Engineer: The target is a bacterial DUF4160 domain-containing protein: MFRRVYNRDSGKVAENDNFNIYVYRHPLESGQEKWHVHFVRKSDGSDAKISLWDFSLMRPTSFDRDTIKAFIEWTYINRHFLRRKWVQHVLRPFFKSLGKWRKNES

The starting nanobody, numbered sequentially along its chain, is: QVQLQESGGGLVQPGGSLRLSCAASGSTLSNHNVGWYRQVPGKERELVATITYFDITIFADSARGRFTISRGNAKNTVYLQMNNLKPEDTAVYYCWSKSVLSSGDRTWGQGTQVTVSS

In silico complex, binder last:
């Protein structure tokens, strides 16, 4: 069971005793098909990357099948919250950065 | 490069069933996440179902309990079994796949029409 949080500096959006869940800042991640969350084990930093668009596992991971299934199900249930945090944490700062780049070029 | 072709769409009465197929050519789907989106004209595509490259399935709320998704024996086909169809399931159904071994974009099929009406 995960508790929702939000840390603007790290992009942490949820946690429990064993895991942190993040939306990480990435350049040029504007397409909805690239939206994702990371589940990171606190003890060793092991990571699973779950799509917010199709809820698949986006790359191989060391977690077992039941753990990944639980991550996918939680991501689907919380998808609207997570997508809002993606916009807030990833897209808004990225578009502000583009505006700053264009302003400095003129 | 994988190419996808959907089939199995058609006209069906409410309560009926259809089985959609997504056939890959050019490569197998063994290391691919595969799924189905659908689109009603004038609306954005929406998730129907996903099967991960290691066979975990997830369904949108609208499909849960009525649809199933599976891989064929030859590992180059994915099926969407749709039961108890409703008029709101009327849409163009698109298959998609994405390799977990590459950074490339998803591949999409051309779509197959499903129409549920009396």
């Amino acid at each position: 069971m995960f508790r929702r949080v939000y840390n603007r500096d790290s992009g942490k959006v949820a946690e429990n005793d064993n895991f942190n869940i993040y939306v990480y800042r990435h350049p040029l991640e504007s397409g909805q098909e690239k939206w994702h969350v990371h589940f990171v084990r606190k003890s060793d930093g092991s990571d699973a990357k779950i799509s917010l668009w199709d809820f698949s596992l986006m790359r191989p991971t060391s977690f077992d099948r039941d753990t990944i299934k639980a991550f996918i199900e939680w991501t689907y249930i919380n998808r609207h919250f997570l997508r809002r945090k993606w916009v807030q944490h990833v897209l808004r700062p990225f578009f502000k950065s583009l505006g700053k780049w264009r302003k400095n070029e003129s | 490069q994988v190419q996808l072709q959907e089939s199995g769409g058609g006209l069906v009465q409410p309560g009926g069933s259809l089985r959609l197929s997504c056939a890959a050519s050019g490569s197998t789907l063994s290391n691919h996440n595969v799924g189905w989106y659908r689109q009603v004209p004038g609306k954005e595509r929406e998730l129907v179902a996903t099967i991960t490259y290691f066979d975990i399935t997830i369904f949108a709320d609208s499909a849960r309990g009525r649809f199933t998704i599976s891989r064929g024996n030859a590992k180059n086909t994915v099926y969407l079994q749709m039961n108890n169809l409703k008029p709101e399931d009327t849409a163009v159904y698109y298959c998609w796949s994405k390799s977990v071994l590459s950074s490339g974009d998803r591949t999409w099929g051309q779509g197959t029409q499903v129409t549920v009406s009396s």

Analyst: All structures and binding changes here are computed predictions, unconfirmed by measurement.

Engineer: What does N33L/T52Y/F54G do to the binder?

Analyst: N33 hydrogen-bonds to target S56 and the L57 backbone, T52 rests on target S56, and F54 lies against target L57, R65 and I68. The candidate is predicted to bind much more weakly, so the starting design remains the parent. No reliable pose emerges. Lost hydrogen bonds, crowding or the missing ring could each contribute.

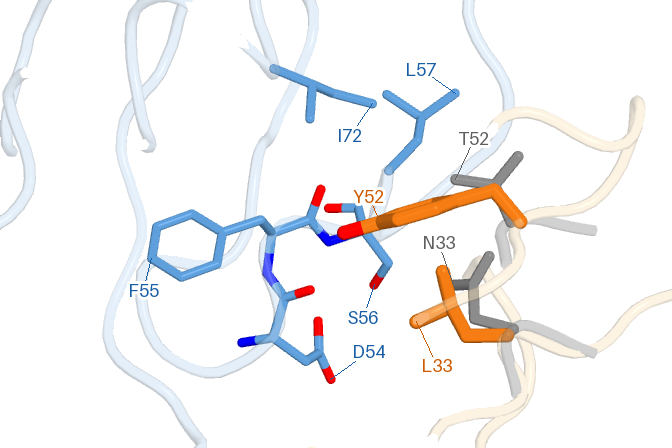
T52Y and N33L overlaid on the parent's pose, with old side chains gray, new ones orange, and target D54, F55, S56, L57 and I72 blue. Only one of the repeated predictions is pictured each time, with dashes for its possible hydrogen bonds; only those that persist from model to model count as bonds in the text.

Engineer: How about K98R, in CDR3?

Analyst: K98 has no steady contact with the target. With arginine, predicted binding is stronger, and this candidate becomes the parent. R98 forms a salt bridge with target D54, probably because its longer reach and broad charged group suit that carboxylate.

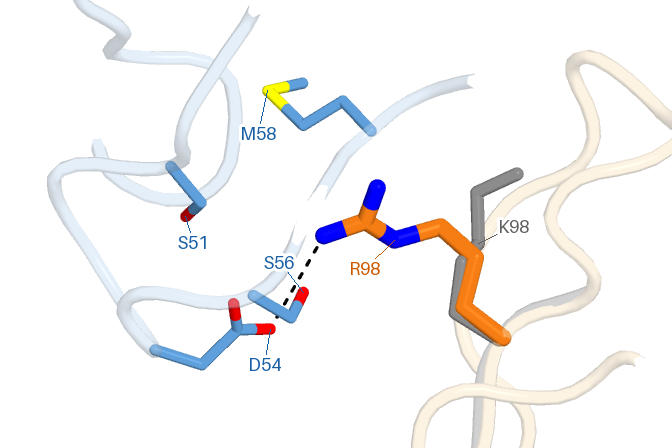
K98R beside target S51, D54, S56 and M58.

Engineer: And T50R, in CDR2?

Analyst: T50 hydrogen-bonds to the backbone of target D54 and sits against S56. This candidate is expected to be a much weaker binder. R50 makes a salt bridge with target D54, but the nanobody docks differently, suggesting that arginine is too large for the original fit.

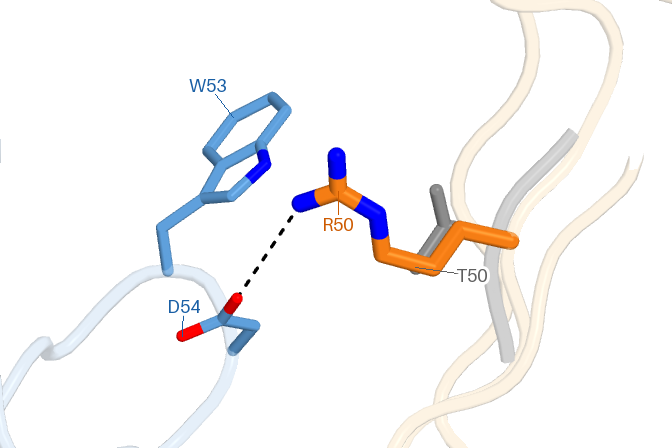
T50R near target W53 and D54, with the parent overlaid on the candidate's pose.

Engineer: What happens with T57Q/I58V/V100T?

Analyst: T57 has no stable partner, I58 touches target I72 and Y76, and V100 meets target R59 and P60. Predicted binding is weaker. Q57 finds no partner either, V58 trades target I72 for F55, and T100 only grazes target R59 and P60. Reduced nonpolar contact may be responsible, though no single substitution can be blamed.

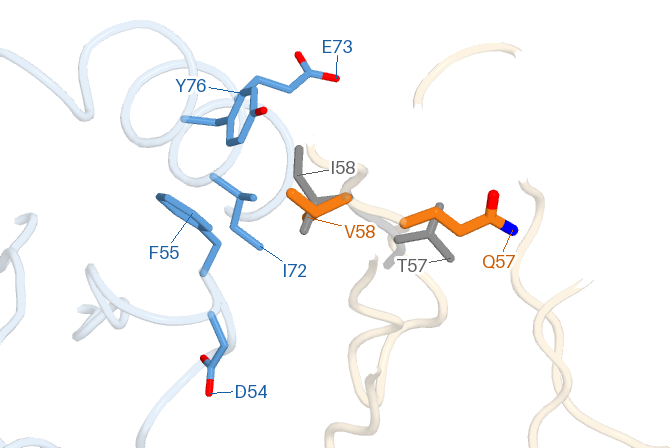
I58V and T57Q with target D54, F55, I72, E73 and Y76.

Engineer: What about T50S/F54W/L101P?

Analyst: T50 contacts target D54 and S56, F54 lies against target L57, R65 and I68, and L101 brushes target P60. The combination is predicted to bind far more weakly. S50 keeps the hydrogen bond but loses target S56, W54 exchanges target L57 for D64, and P101 rests on target P60. A looser fit along the target loop or a stiffened CDR3 might explain it.

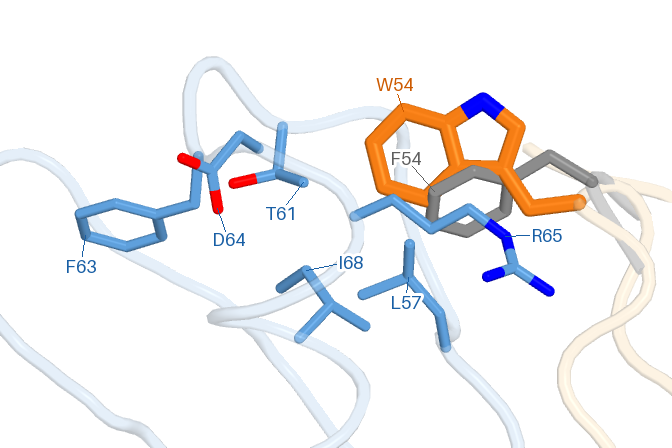
F54W among target L57, T61, F63, D64, R65 and I68.

Engineer: How does I58L fare?

Analyst: I58, in CDR2, leans on I72 and Y76 in a target helix. The leucine version is expected to be a stronger binder and becomes the parent. L58 keeps both contacts and adds target F55, while the binder's T57 backbone gains a hydrogen bond to target K69. Leucine is the same size but branches farther out, which seems to fit this hydrophobic patch better.

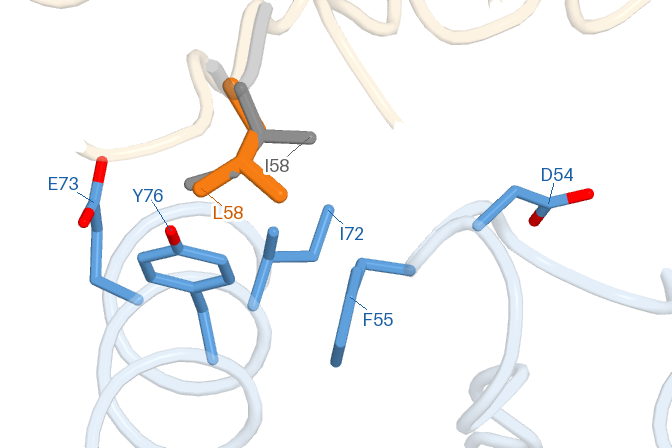
I58L with target D54, F55, I72, E73 and Y76.

Engineer: What does R98K do in this parent?

Analyst: R98 holds the salt bridge to target D54. With lysine restored, the nanobody is predicted to bind more weakly. K98 makes no lasting contact, which suggests that arginine's geometry matters beyond its positive charge.

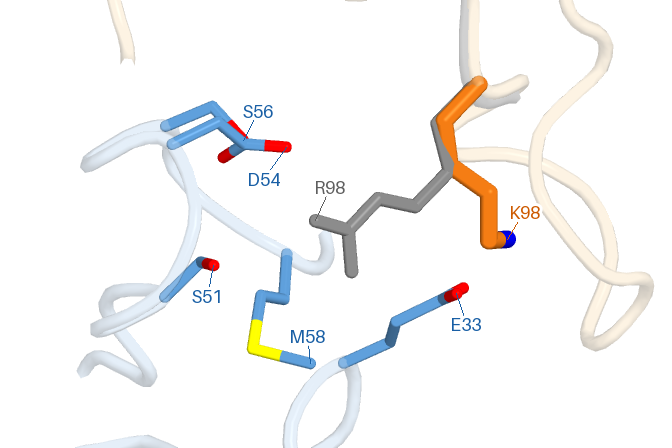
R98K near target E33, S51, D54, S56 and M58.

Engineer: And Y53F/S103P/R106I?

Analyst: Y53 touches target L57 and hydrogen-bonds to the T61 backbone, while S103 has no steady contact. R106 lies against target E33 and W53, bonds to the E33 backbone and forms a salt bridge with D54. Predicted binding is much weaker, with no dependable pose. Lost polar contacts or a proline-distorted CDR3 are possible causes that this candidate cannot separate.

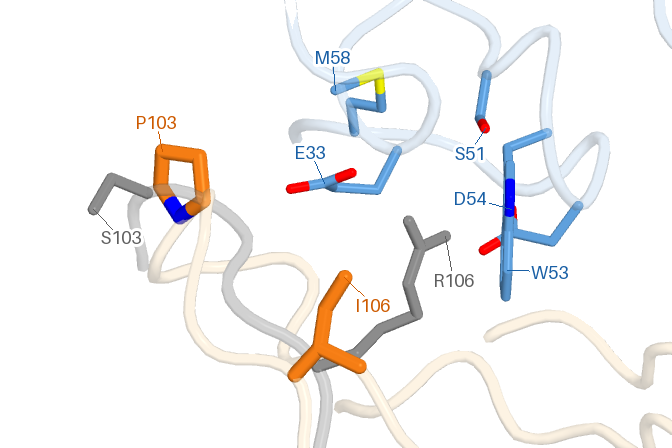
R106I and S103P overlaid on the parent's pose, near target E33, S51, W53, D54 and M58.

Engineer: What comes of V100A?

Analyst: V100, in CDR3, sits against target R59 and P60. The candidate is expected to be a weaker binder. A100 only skims the target loop from L57 to P60, so a lone methyl group is probably too small to fill the space.

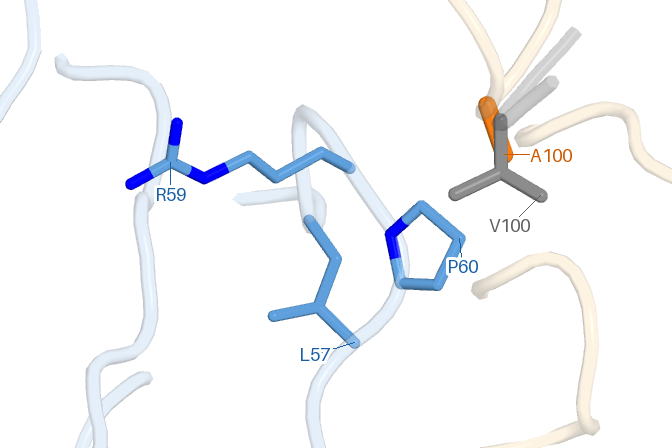
V100A beside target L57, R59 and P60.

Engineer: How about N33L/F59D/R106V?

Analyst: N33 touches target S56 and bonds to the L57 backbone, F59 grazes target Y76, and R106 engages target E33, W53 and D54. This candidate is predicted to bind far more weakly, and its placement is uncertain. Leucine cannot make asparagine's side-chain hydrogen bond, which may contribute, but the other substitutions could matter as much.

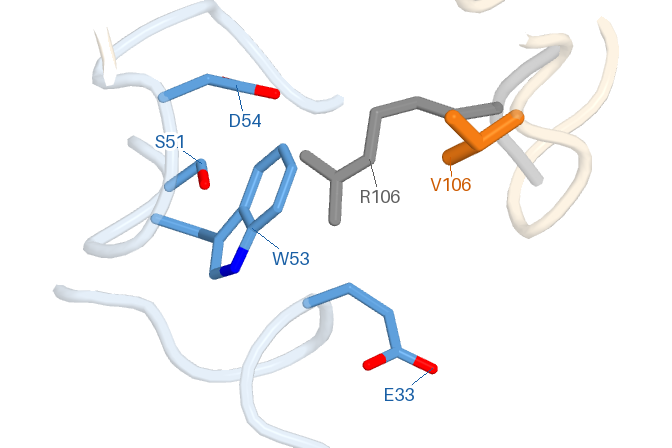
R106V overlaid on the parent's pose, with target E33, S51, W53 and D54.

Engineer: What is predicted for F54D/F59W/R106F?

Analyst: F54 contacts target L57, T61 and I68, and its backbone bonds to target R65. F59 brushes target Y76, and R106 spans target E33, W53 and D54. Predicted binding is much weaker, and no convincing complex forms. A charge beside the target's nonpolar L57 and I68 is plausibly costly, although that effect is not isolated.

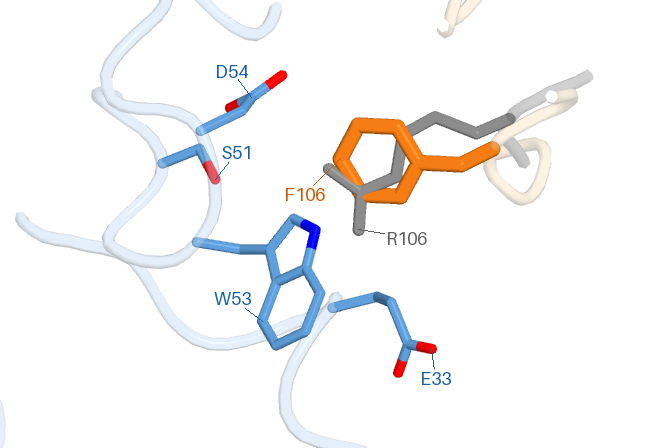
R106F with target E33, S51, W53 and D54.

Engineer: And T50I alone?

Analyst: T50 bonds to the target's D54 backbone and nestles against S56. Isoleucine is expected to give a much weaker binder. There is no trustworthy pose to inspect, but the substitution removes a hydroxyl and adds bulk. Together with T50R, it suggests a snug site suited to a small polar residue.

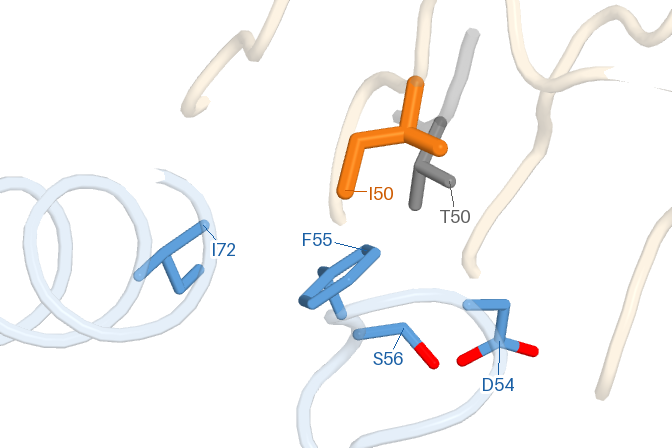
T50I near target D54, F55, S56 and I72.

Engineer: What does R106G do?

Analyst: R106 reaches from CDR3 to target E33, W53 and D54. With glycine there, the nanobody is predicted to bind much more weakly and has no well-defined position on the target. Removing the whole side chain probably costs contact and may also loosen the loop.

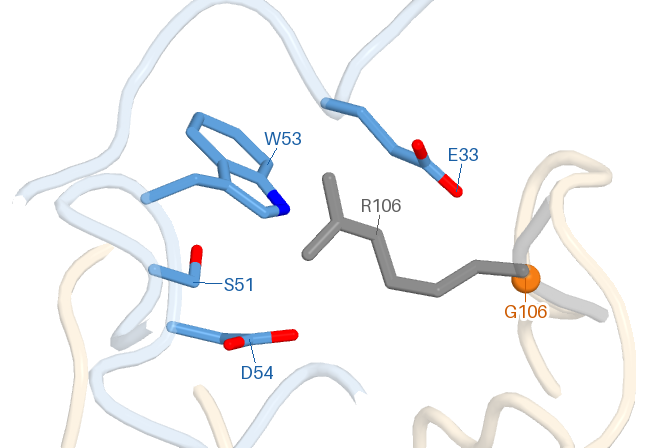
R106G beside target E33, S51, W53 and D54.

Engineer: How does F59W behave by itself?

Analyst: F59 makes only glancing contact with target Y76. Predicted binding is weaker. W59 has no steady target contact, and the binder sits differently. The contacts do not explain why.

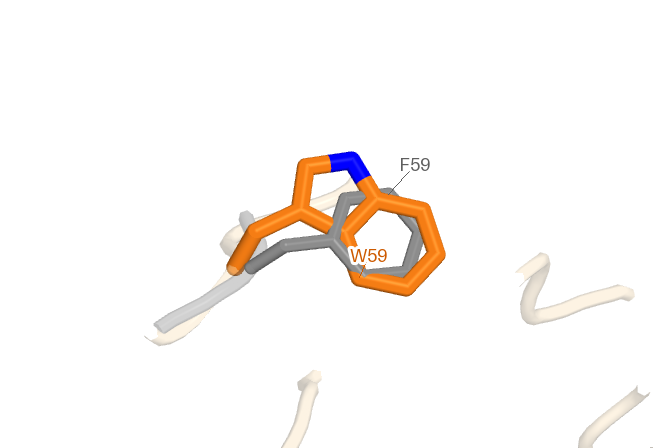
F59W with the parent overlaid on the candidate's pose, and no target residue near enough to draw.

Engineer: What about Y53F/F54Y/R106I?

Analyst: Y53 touches target L57 and bonds to the T61 backbone, F54 meets target L57, T61 and I68, and R106 engages target E33, W53 and D54. This candidate is predicted to bind more tightly and becomes the parent. F53 lies against target L57, R59 and P60, while Y54 takes over the bond to the target's T61 backbone. I106 touches only target E33. Elsewhere, binder D105 gains a salt bridge with target K34, and V100 loses target P60.

Y53F and R106I also appeared in the much weaker candidate containing S103P. The difference therefore lies in adding F54Y, omitting the proline, or both. Plausibly, moving the hydroxyl to the neighboring ring preserves the hydrogen bond while freeing F53 to cover more of the target loop.

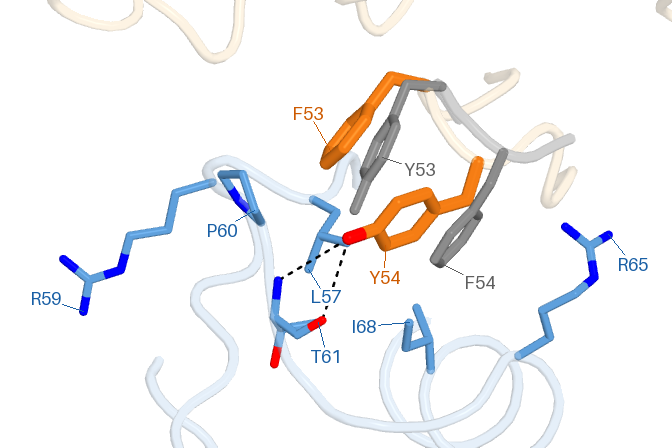
F54Y and Y53F among target L57, R59, P60, T61, R65 and I68.

Engineer: And R98S?

Analyst: In this parent, R98 pairs with target D54 and hydrogen-bonds to the E33 backbone. The serine candidate is expected to be a far weaker binder. S98 bonds to target K34, but both arginine contacts disappear, as does the salt bridge from binder D105 to target K34. A short, neutral side chain apparently cannot serve this acidic site.

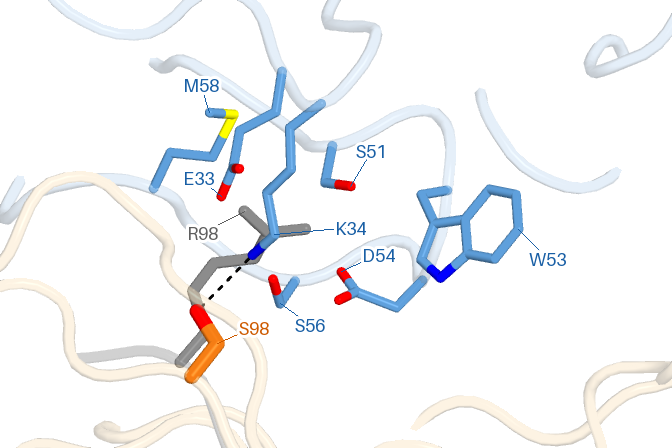
R98S with target E33, K34, S51, W53, D54, S56 and M58.

Engineer: Which design is best overall?

Analyst: The one carrying Y53F/F54Y/I58L/K98R/R106I, predicted to bind much more tightly than the starting nanobody: QVQLQESGGGLVQPGGSLRLSCAASGSTLSNHNVGWYRQVPGKERELVATITFYDITLFADSARGRFTISRGNAKNTVYLQMNNLKPEDTAVYYCWSRSVLSSGDITWGQGTQVTVSS

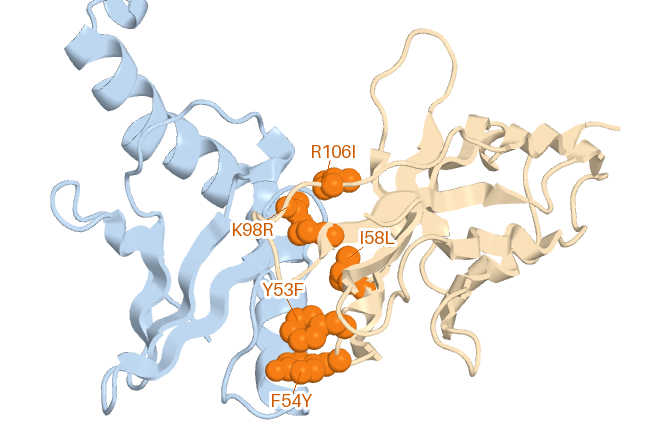
The whole final complex, with the target pale blue, the binder pale orange and side chains that differ from the start as orange spheres.

Engineer: So what does this target want from a binder?

Analyst: The predictions favor arginine at binder position 98 to pair with target D54, and leucine at 58 to span target F55, I72 and Y76. They prefer threonine at 50, bonding to the target's D54 backbone, and valine over alanine at 100, beside target R59. Phenylalanine at 53 and tyrosine at 54 cover the region around target L57. That pair is favored together with isoleucine at 106, so position 106 need not be charged in that setting. Binder N33 and Y37 add hydrogen bonds to the target backbone, though neither is tested alone.

The predictions disfavor lysine or serine at binder position 98, arginine or isoleucine at 50, glycine at 106 and tryptophan at 59. Leucine at 33, prolines in CDR3, and glycine, aspartate or tryptophan at 54 also warrant caution, although the evidence against them comes only from combined substitutions.